The target was a phasin domain-containing protein from Sphingomonadaceae, possibly just one domain of it, and the binding site lay on its helices. The binder was a nanobody of 113 residues.

Target sequence: MPANDSSSDSKATVPTSADAGFEQVQQLLDMANRSRQASLNALRTSSARTSKLAVEATTKTIAYSQTAATASAEHLSRLTQIRDFKEAAELQAEFVQSRLSAFRDYLRDLGKTVETTLTDLTSD

Starting nanobody: QVQLVESGGGLVQPGRSLRLSCAASGYTLSDFLMAWYRQAPGKQRELVASIYRSGSTKYADSVKGRFTISRDNGKNTVYLQMNSLKPEDTAVYYCNVVFTGYWGQGTQVTVSS

Structure prediction before any mutation:
């Protein structure tokens, strides 16, 4: 801006402290824009990793649900072939235990997926 | 992951014996109801024997008195001892962790003169 040395563009002026102050304000605005862009990029990256977690969790939940349905069908099939009440009670106990174990394993697997994803977020 | 590997199948003459083994990785078999199934060509898969966590065993009528299911928790293995084999016992035999959907690939047993 003494760069405003054209006689037609402005009055003849020497660079002043007001010109330096204006440039410093422009630098602050540029820094604020860069900070805003960095924040927006960080949000995009976080959103992408959140979507990956959701896909993985949904996939595992679908697989668990399919196994639960198959186990229930098998349970009913075996029950229809049993005429002894004591054997039916034993089978019921086995089914309950198996489903509790499967649910525990599902929660453990899901928790590992969440932990791995959170570790990746904090490392990047 | 869970893998079940059956072994011990083969070709034998009627009246002879075979012992099938089912070894597991990824699951502790003593925590589950375990079963042997068999499937003959052109037929539906049928339950042969079951062993409960309690050690209680159940058998199909066609094999009762001839077959024995057992487990060795130290080896994480389930066995099917098949005595007095008949041609009708010819099938692919499968090990199964009941209620989990985990199956072995099967082992062929052929009983023929």
């Amino acid at each position: 801006m003494p760069a405003n040395d054209s006689s037609s563009d402005s009055k003849a002026t020497v660079p002043t402290s007001a010109d330096a102050g204006f440039e410093q304000v422009q630098q602050l605005l540029d820094m604020a824009n860069r900070s805003r862009q960095a924040s927006l990029n960080a949000l995009r990256t976080s959103s992408a990793r959140t979507s990956k977690l959701a896909v993985e969790a949904t996939t595992k939940t679908i697989a668990y649900s399919q196994t639960a349905a198959t186990a229930s069908a098998e349970h009913l099939s075996r029950l229809t072939q049993i005429r002894d009440f004591k054997e039916a009670a034993e089978l019921q106990a086995e089914f309950v235990q198996s489903r509790l174990s499967a649910f525990r394993d599902y929660l453990r697997d899901l928790g590992k997926t969440v932990e791995t994803t959170l570790t990746d977020l904090t490392s990047d | 992951q869970v893998q079940l590997v059956e072994s011990g199948g083969g070709l034998v003459q009627p009246g002879r014996s075979l012992r099938l083994s089912c070894a597991a990785s990824g699951y502790t078999l003593s925590d589950f109801l375990m079963a042997w199934y068999r499937q003959a060509p052109g037929k539906q898969r049928e339950l042969v024997a079951s062993i409960y966590r309690s050690g209680s065993t159940k058998y199909a009528d066609s094999v009762k008195g001839r077959f024995t299911i057992s487990r060795d928790n130290g080896k994480n293995t389930v066995y099917l001892q098949m005595n007095s084999l008949k041609p009708e016992d010819t099938a692919v035999y499968y090990c199964n962790v009941v209620f989990t959907g985990y199956w072995g690939q099967g082992t062929q047993v052929t009983v023929s003169s």

The site mixed charged target residues (Glu74, Arg78, Glu87, Glu90, Glu94, Asp105) with nonpolar ones (Ala71, Leu91, Phe95). Numbering runs sequentially along each chain, without an antibody scheme. Every structure here was modeled and every binding outcome predicted, with nothing measured.

## Design 1: Y52D

Under Y52D, predicted binding was far worse. The binder's Tyr52, in CDR2, had rested against the target's Glu90, Leu91 and Glu94, but the mutant had no reliable pose. Aspartate probably both removed the packing surface and repelled the glutamates.

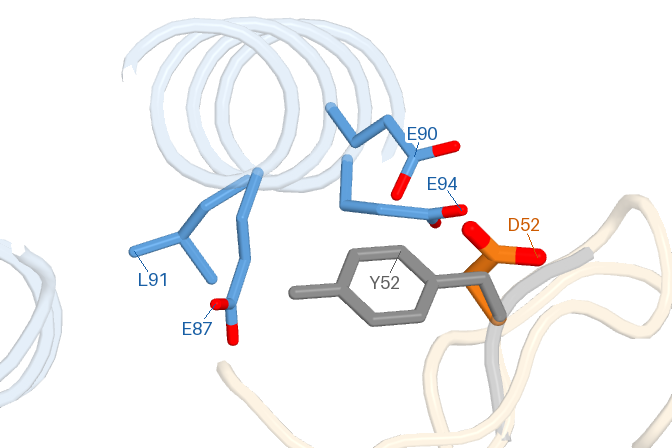
Y52D overlaid on the earlier pose, with the old side chain gray, the new one orange, and target Glu87, Glu90, Leu91 and Glu94 blue. In every panel, a dashed line is a polar contact in that particular model; the description keeps to bonds found in a majority of the models.

## Design 2: S54W

As a result of S54W, predicted affinity fell. The binder's Ser54, in CDR2, had only grazed target Glu90, and tryptophan merely brushed Glu90 and Glu94. Although binder Ser56 gained a hydrogen bond to Glu90, the large ring apparently found nowhere to settle.

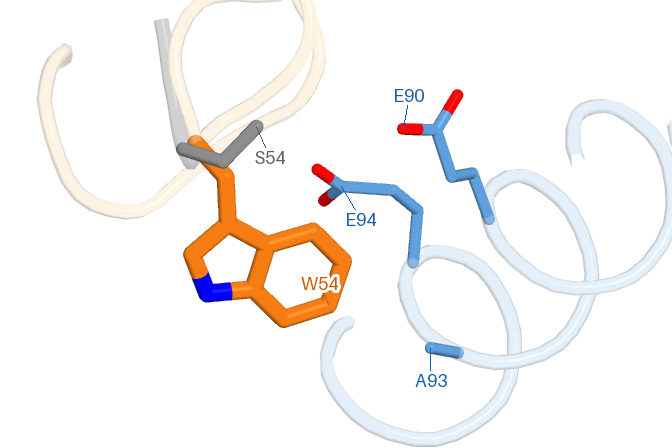
S54W beside target Glu90, Ala93 and Glu94.

## Design 3: Y52H

Binding was modeled for Y52H, which hurt it badly. Tyrosine's contacts with target Glu90, Leu91 and Glu94 gave way to an uncertain pose. Histidine is aromatic too, but may have been too small and polar to cover the leucine.

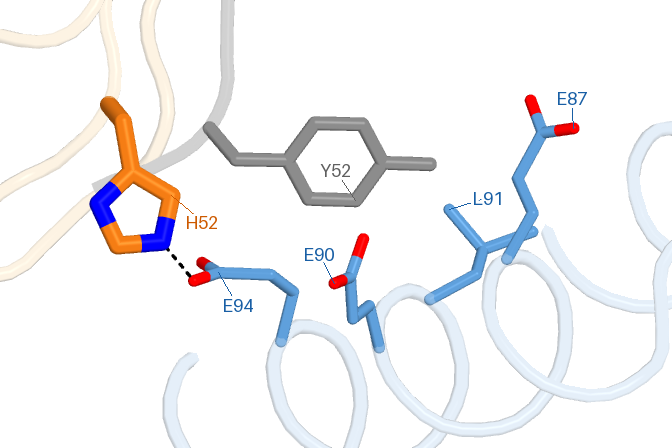
Y52H among target Glu87, Glu90, Leu91 and Glu94.

## Design 4: F99R

Introduced into the incumbent, F99R produced a large loss in predicted binding. The binder's Phe99, in CDR3, had nestled among target Ala71, Glu74, His75, Leu91, Glu94, Phe95 and Ser98, its backbone hydrogen-bonded to target Arg99. Arginine yielded no dependable pose, perhaps because this partly nonpolar pocket suited a flat ring better than a long, charged chain.

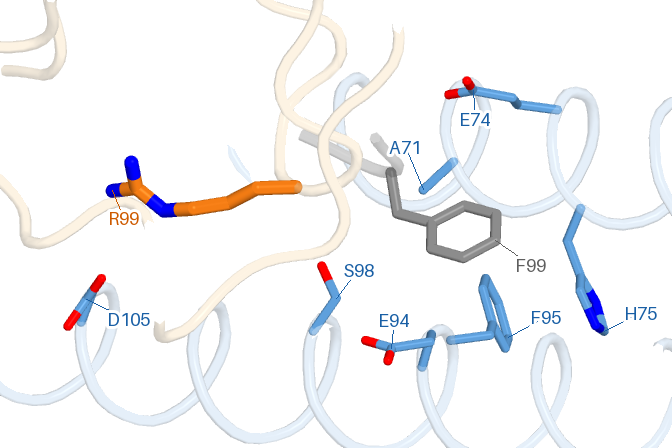
F99R overlaid on the earlier pose, near target Ala71, Glu74, His75, Glu94 and Phe95.

## Design 5: L33R

The L33R change seemed to hurt predicted binding severely. The binder's Leu33, in CDR1, had leaned on target Glu94. Arginine might have paired with that glutamate, yet no convincing pose emerged. Crowding, or repulsion from the target's nearby Arg78, could be why.

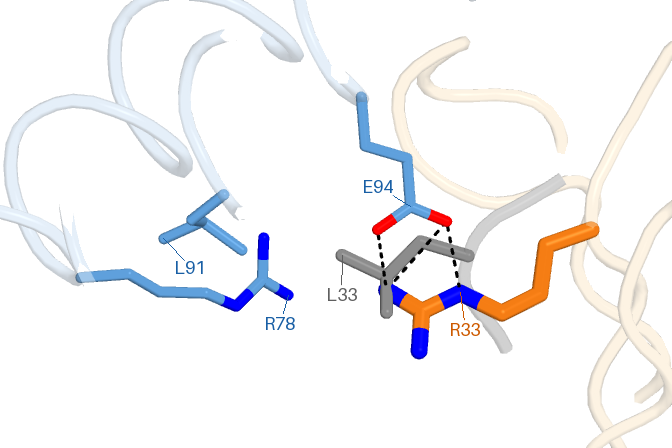
L33R with target Arg78, Leu91 and Glu94.

## Design 6: S56N

Under S56N, predicted binding was better. The binder's Ser56, in CDR2, had scarcely reached target Glu90, whereas asparagine hydrogen-bonded to it, probably because its amide extends a donor farther out. Binder Thr100 also settled against target Ser98. This design became the incumbent, and Asn56 was carried forward.

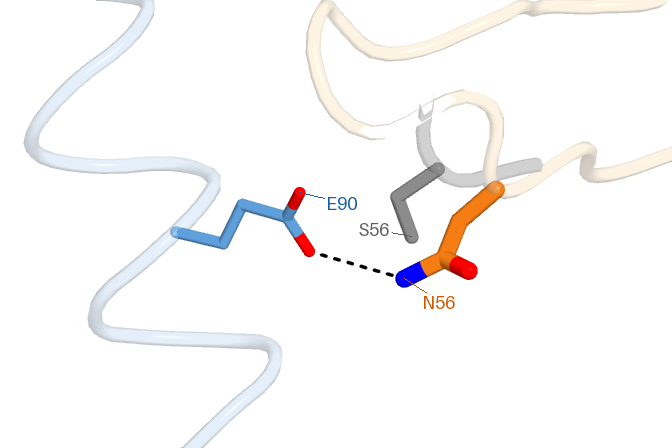
S56N next to target Glu90.

## Design 7: F99L

As a result of F99L, predicted affinity dropped sharply. In the incumbent, binder Phe99 filled its pocket and also touched target Arg78; with leucine, the pose could not be trusted. Being hydrophobic was apparently not enough without the ring's size and flat shape.

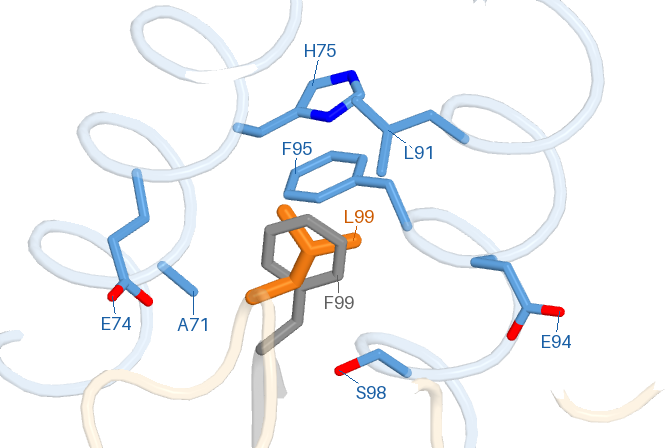
F99L among target Ala71, His75, Leu91, Phe95 and Ser98.

## Design 8: F32M

Binding was modeled for F32M, which hurt it. The binder's Phe32, in CDR1, had lain against target Ser98 and Ser101, while methionine made no lasting contact. Hydrogen bonds also vanished from binder Tyr27 to target Asp105, and from the backbones of binder Leu33 and Val98 to target Glu94 and Ser98, respectively. The rigid ring may have braced its neighbors.

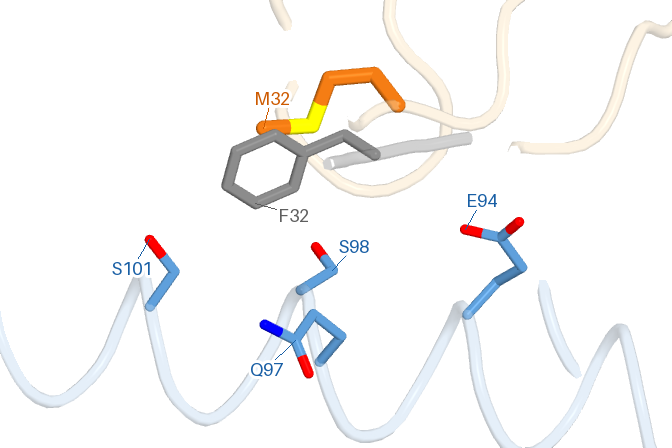
F32M near target Glu94, Gln97, Ser98 and Ser101.

## Design 9: K58Y

Introduced into the incumbent, K58Y produced a loss in predicted binding. The binder's Lys58, in CDR2, had formed a salt bridge with target Glu87. Tyrosine still touched Glu87 and hydrogen-bonded to target Glu90, but could not pair charges. Despite some new contacts elsewhere, binder Tyr27 and Phe32 lost their hold on target Asp105, Ser98 and Ser101, so the salt bridge may not have been the only cost.

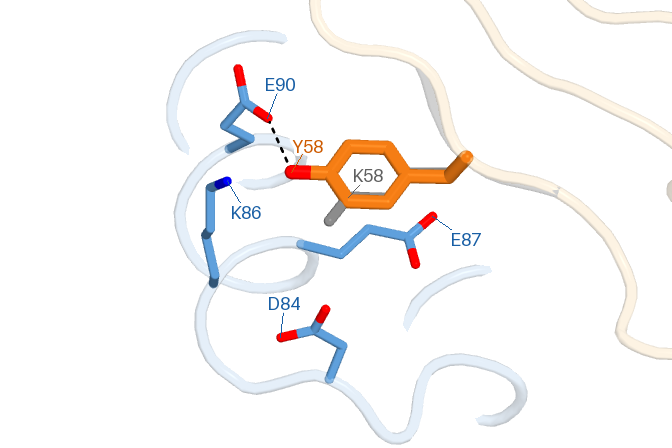
K58Y near target Lys86, Glu87 and Glu90, with the old binder overlaid on the new pose.

## Design 10: Y52F

The Y52F change seemed to hurt predicted binding. Phenylalanine kept tyrosine's packing on target Glu90, Leu91 and Glu94, but CDR3 loosened: binder Val98 and Thr100 let go of target Ser98, and binder Tyr102 lost its hydrogen bond to target Asp105. The local contacts did not explain why the hydroxyl mattered.

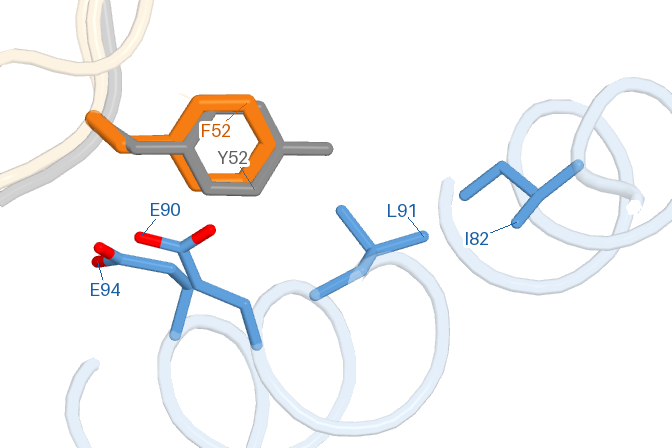
Y52F with target Ile82, Glu90, Leu91 and Glu94.

## Design 11: F99N

Under F99N, predicted binding was worse. Asparagine kept the backbone hydrogen bond to target Arg99, but of the ring's broad packing, only the contact with target Phe95 remained. In the binder's framework, Tyr37 lost its hydrogen bond to target Glu74, and Leu47 left target Arg78. The pocket was probably underfilled, though why asparagine fared less badly than leucine was unclear.

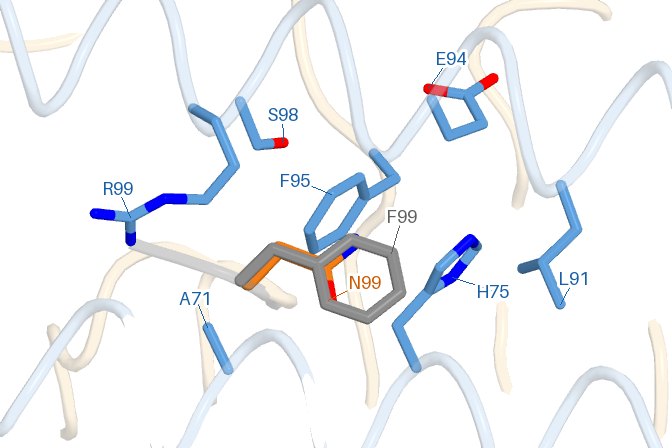
F99N among target Ala71, His75, Leu91, Phe95 and Arg99.

## Design 12: T100Y

As a result of T100Y, predicted affinity was about unchanged. The binder's Thr100, in CDR3, had touched target Ser98; tyrosine instead reached target Ser101 and Ala102 and hydrogen-bonded to Asp105. Binder Arg53 gained a hydrogen bond to the backbone of target Ala93, but binder Tyr102 lost its own to Asp105. The gains and losses apparently canceled, and threonine stayed.

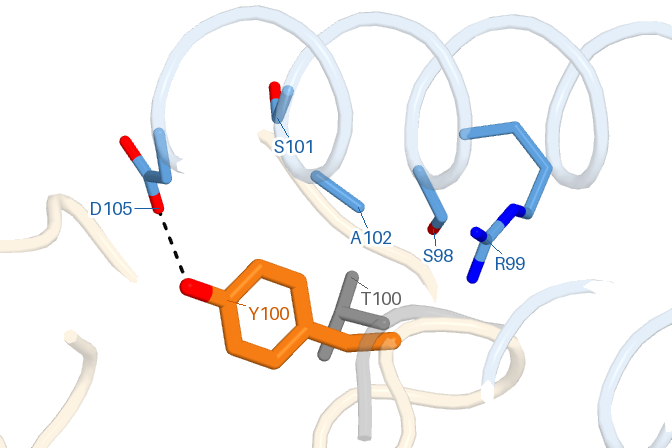
T100Y near target Ser98, Ser101, Ala102 and Asp105.

## Design 13: V98W

Binding was modeled for V98W, which hurt it greatly. The binder's Val98, in CDR3, had hydrogen-bonded through its backbone to target Ser98, and tryptophan left no credible pose. Its bulk may have kept that backbone from approaching the helix.

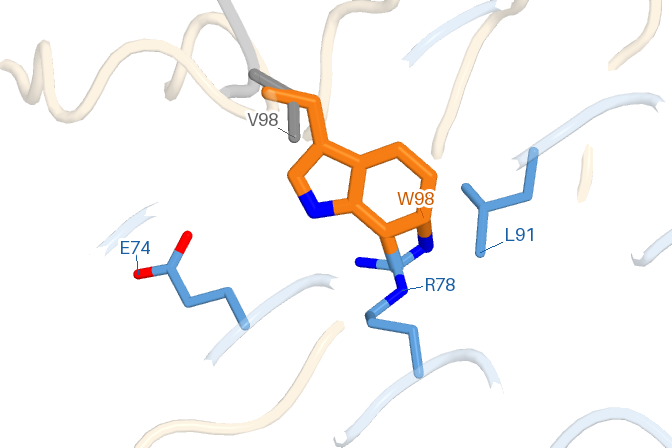
V98W near target Glu74, Arg78 and Leu91.

## Design 14: L33P

Introduced into the incumbent, L33P produced a loss in predicted binding. Binder Leu33 had both packed against target Glu94 and made a backbone hydrogen bond to it. Proline, which has no backbone NH to donate, only skimmed target Glu94 and Ser98.

The interface shifted, adding salt bridges from binder Asp31 to target Arg104 and from binder Lys58 to target Glu90. These apparently could not offset the losses, which included binder Tyr52's contact with target Leu91 and hydrogen bonds from binder Tyr27 and Tyr37.

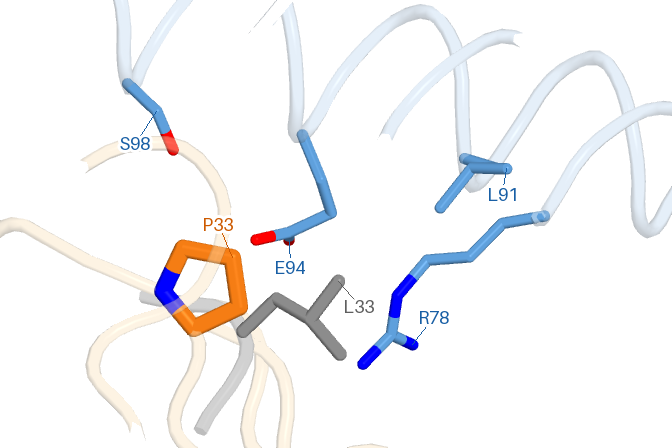
L33P with target Arg78, Leu91, Glu94 and Ser98.

## Design 15: S50P

The S50P change seemed to help predicted binding. The binder's Ser50, in CDR2, had hydrogen-bonded to target Arg78, which proline only brushed. Binder Tyr37 lost its hydrogen bond to Arg78 too, but gained packing on target Glu74, while binder Phe99 and Phe32 gave up Arg78 and target Ser98, respectively.

These contacts did not explain the gain, though proline may have stiffened the start of the loop. This design became the incumbent, carrying Pro50 alongside Asn56.

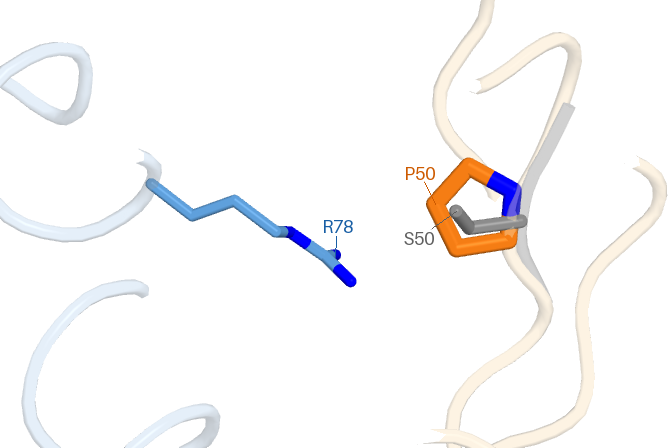
S50P beside target Arg78.

## Design 16: Y52N

Under Y52N, predicted binding was far worse. Binder Tyr52 had still covered target Glu90, Leu91 and Glu94, and asparagine gave no well-defined pose. Since even this neutral replacement fared poorly, losing the large ring probably mattered regardless of charge.

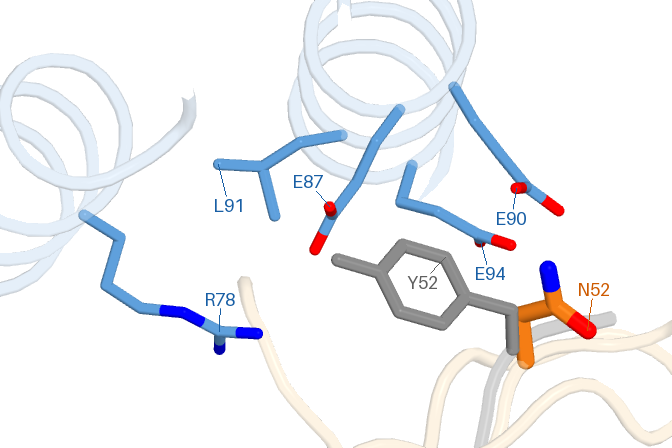
Y52N overlaid on the earlier pose, near target Arg78, Glu90, Leu91 and Glu94.

## What the target wanted

The best design was the fifteenth, combining S56N and S50P. Its predicted binding was far better than the starting nanobody's, and its interface was modeled with confidence.

Final nanobody: QVQLVESGGGLVQPGRSLRLSCAASGYTLSDFLMAWYRQAPGKQRELVAPIYRSGNTKYADSVKGRFTISRDNGKNTVYLQMNSLKPEDTAVYYCNVVFTGYWGQGTQVTVSS

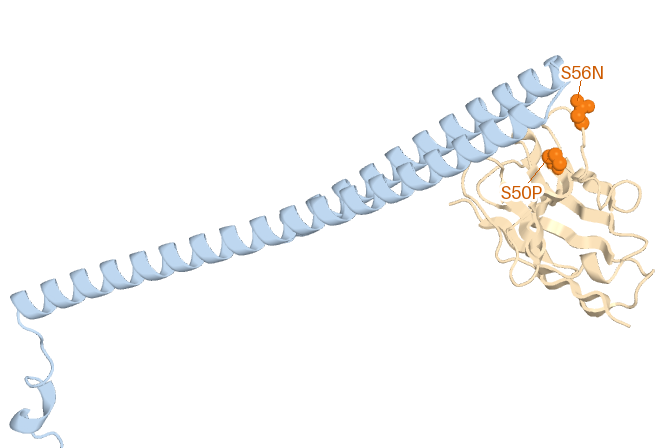
The final complex, with the target pale blue, the binder pale orange and the mutated side chains as orange spheres.

The predictions favored two aromatic anchors on the binder: Phe99 in the pocket around target Leu91 and Phe95, and Tyr52 across target Glu90, Leu91 and Glu94. Every replacement tried at either position was worse, even the conservative ones. In CDR1, they favored Phe32's ring near target Ser101, and Leu33 with its backbone free to bond to target Glu94.

The target's acidic residues were best met by donors and positive charges: binder Asn56 at Glu90 and Lys58 at Glu87, along with the unmutated Arg53 at Glu94, Tyr37 at Glu74, and Tyr27 and Tyr102 at Asp105. Binder position 50 preferred proline to serine, despite the lost hydrogen bond, and position 100 accepted threonine or tyrosine.

The predictions argued against tryptophan at binder positions 54 and 98, arginine at 33 and 99, and proline at 33. New contacts were a poor guide on their own, since several mutations made them while loosening the interface elsewhere.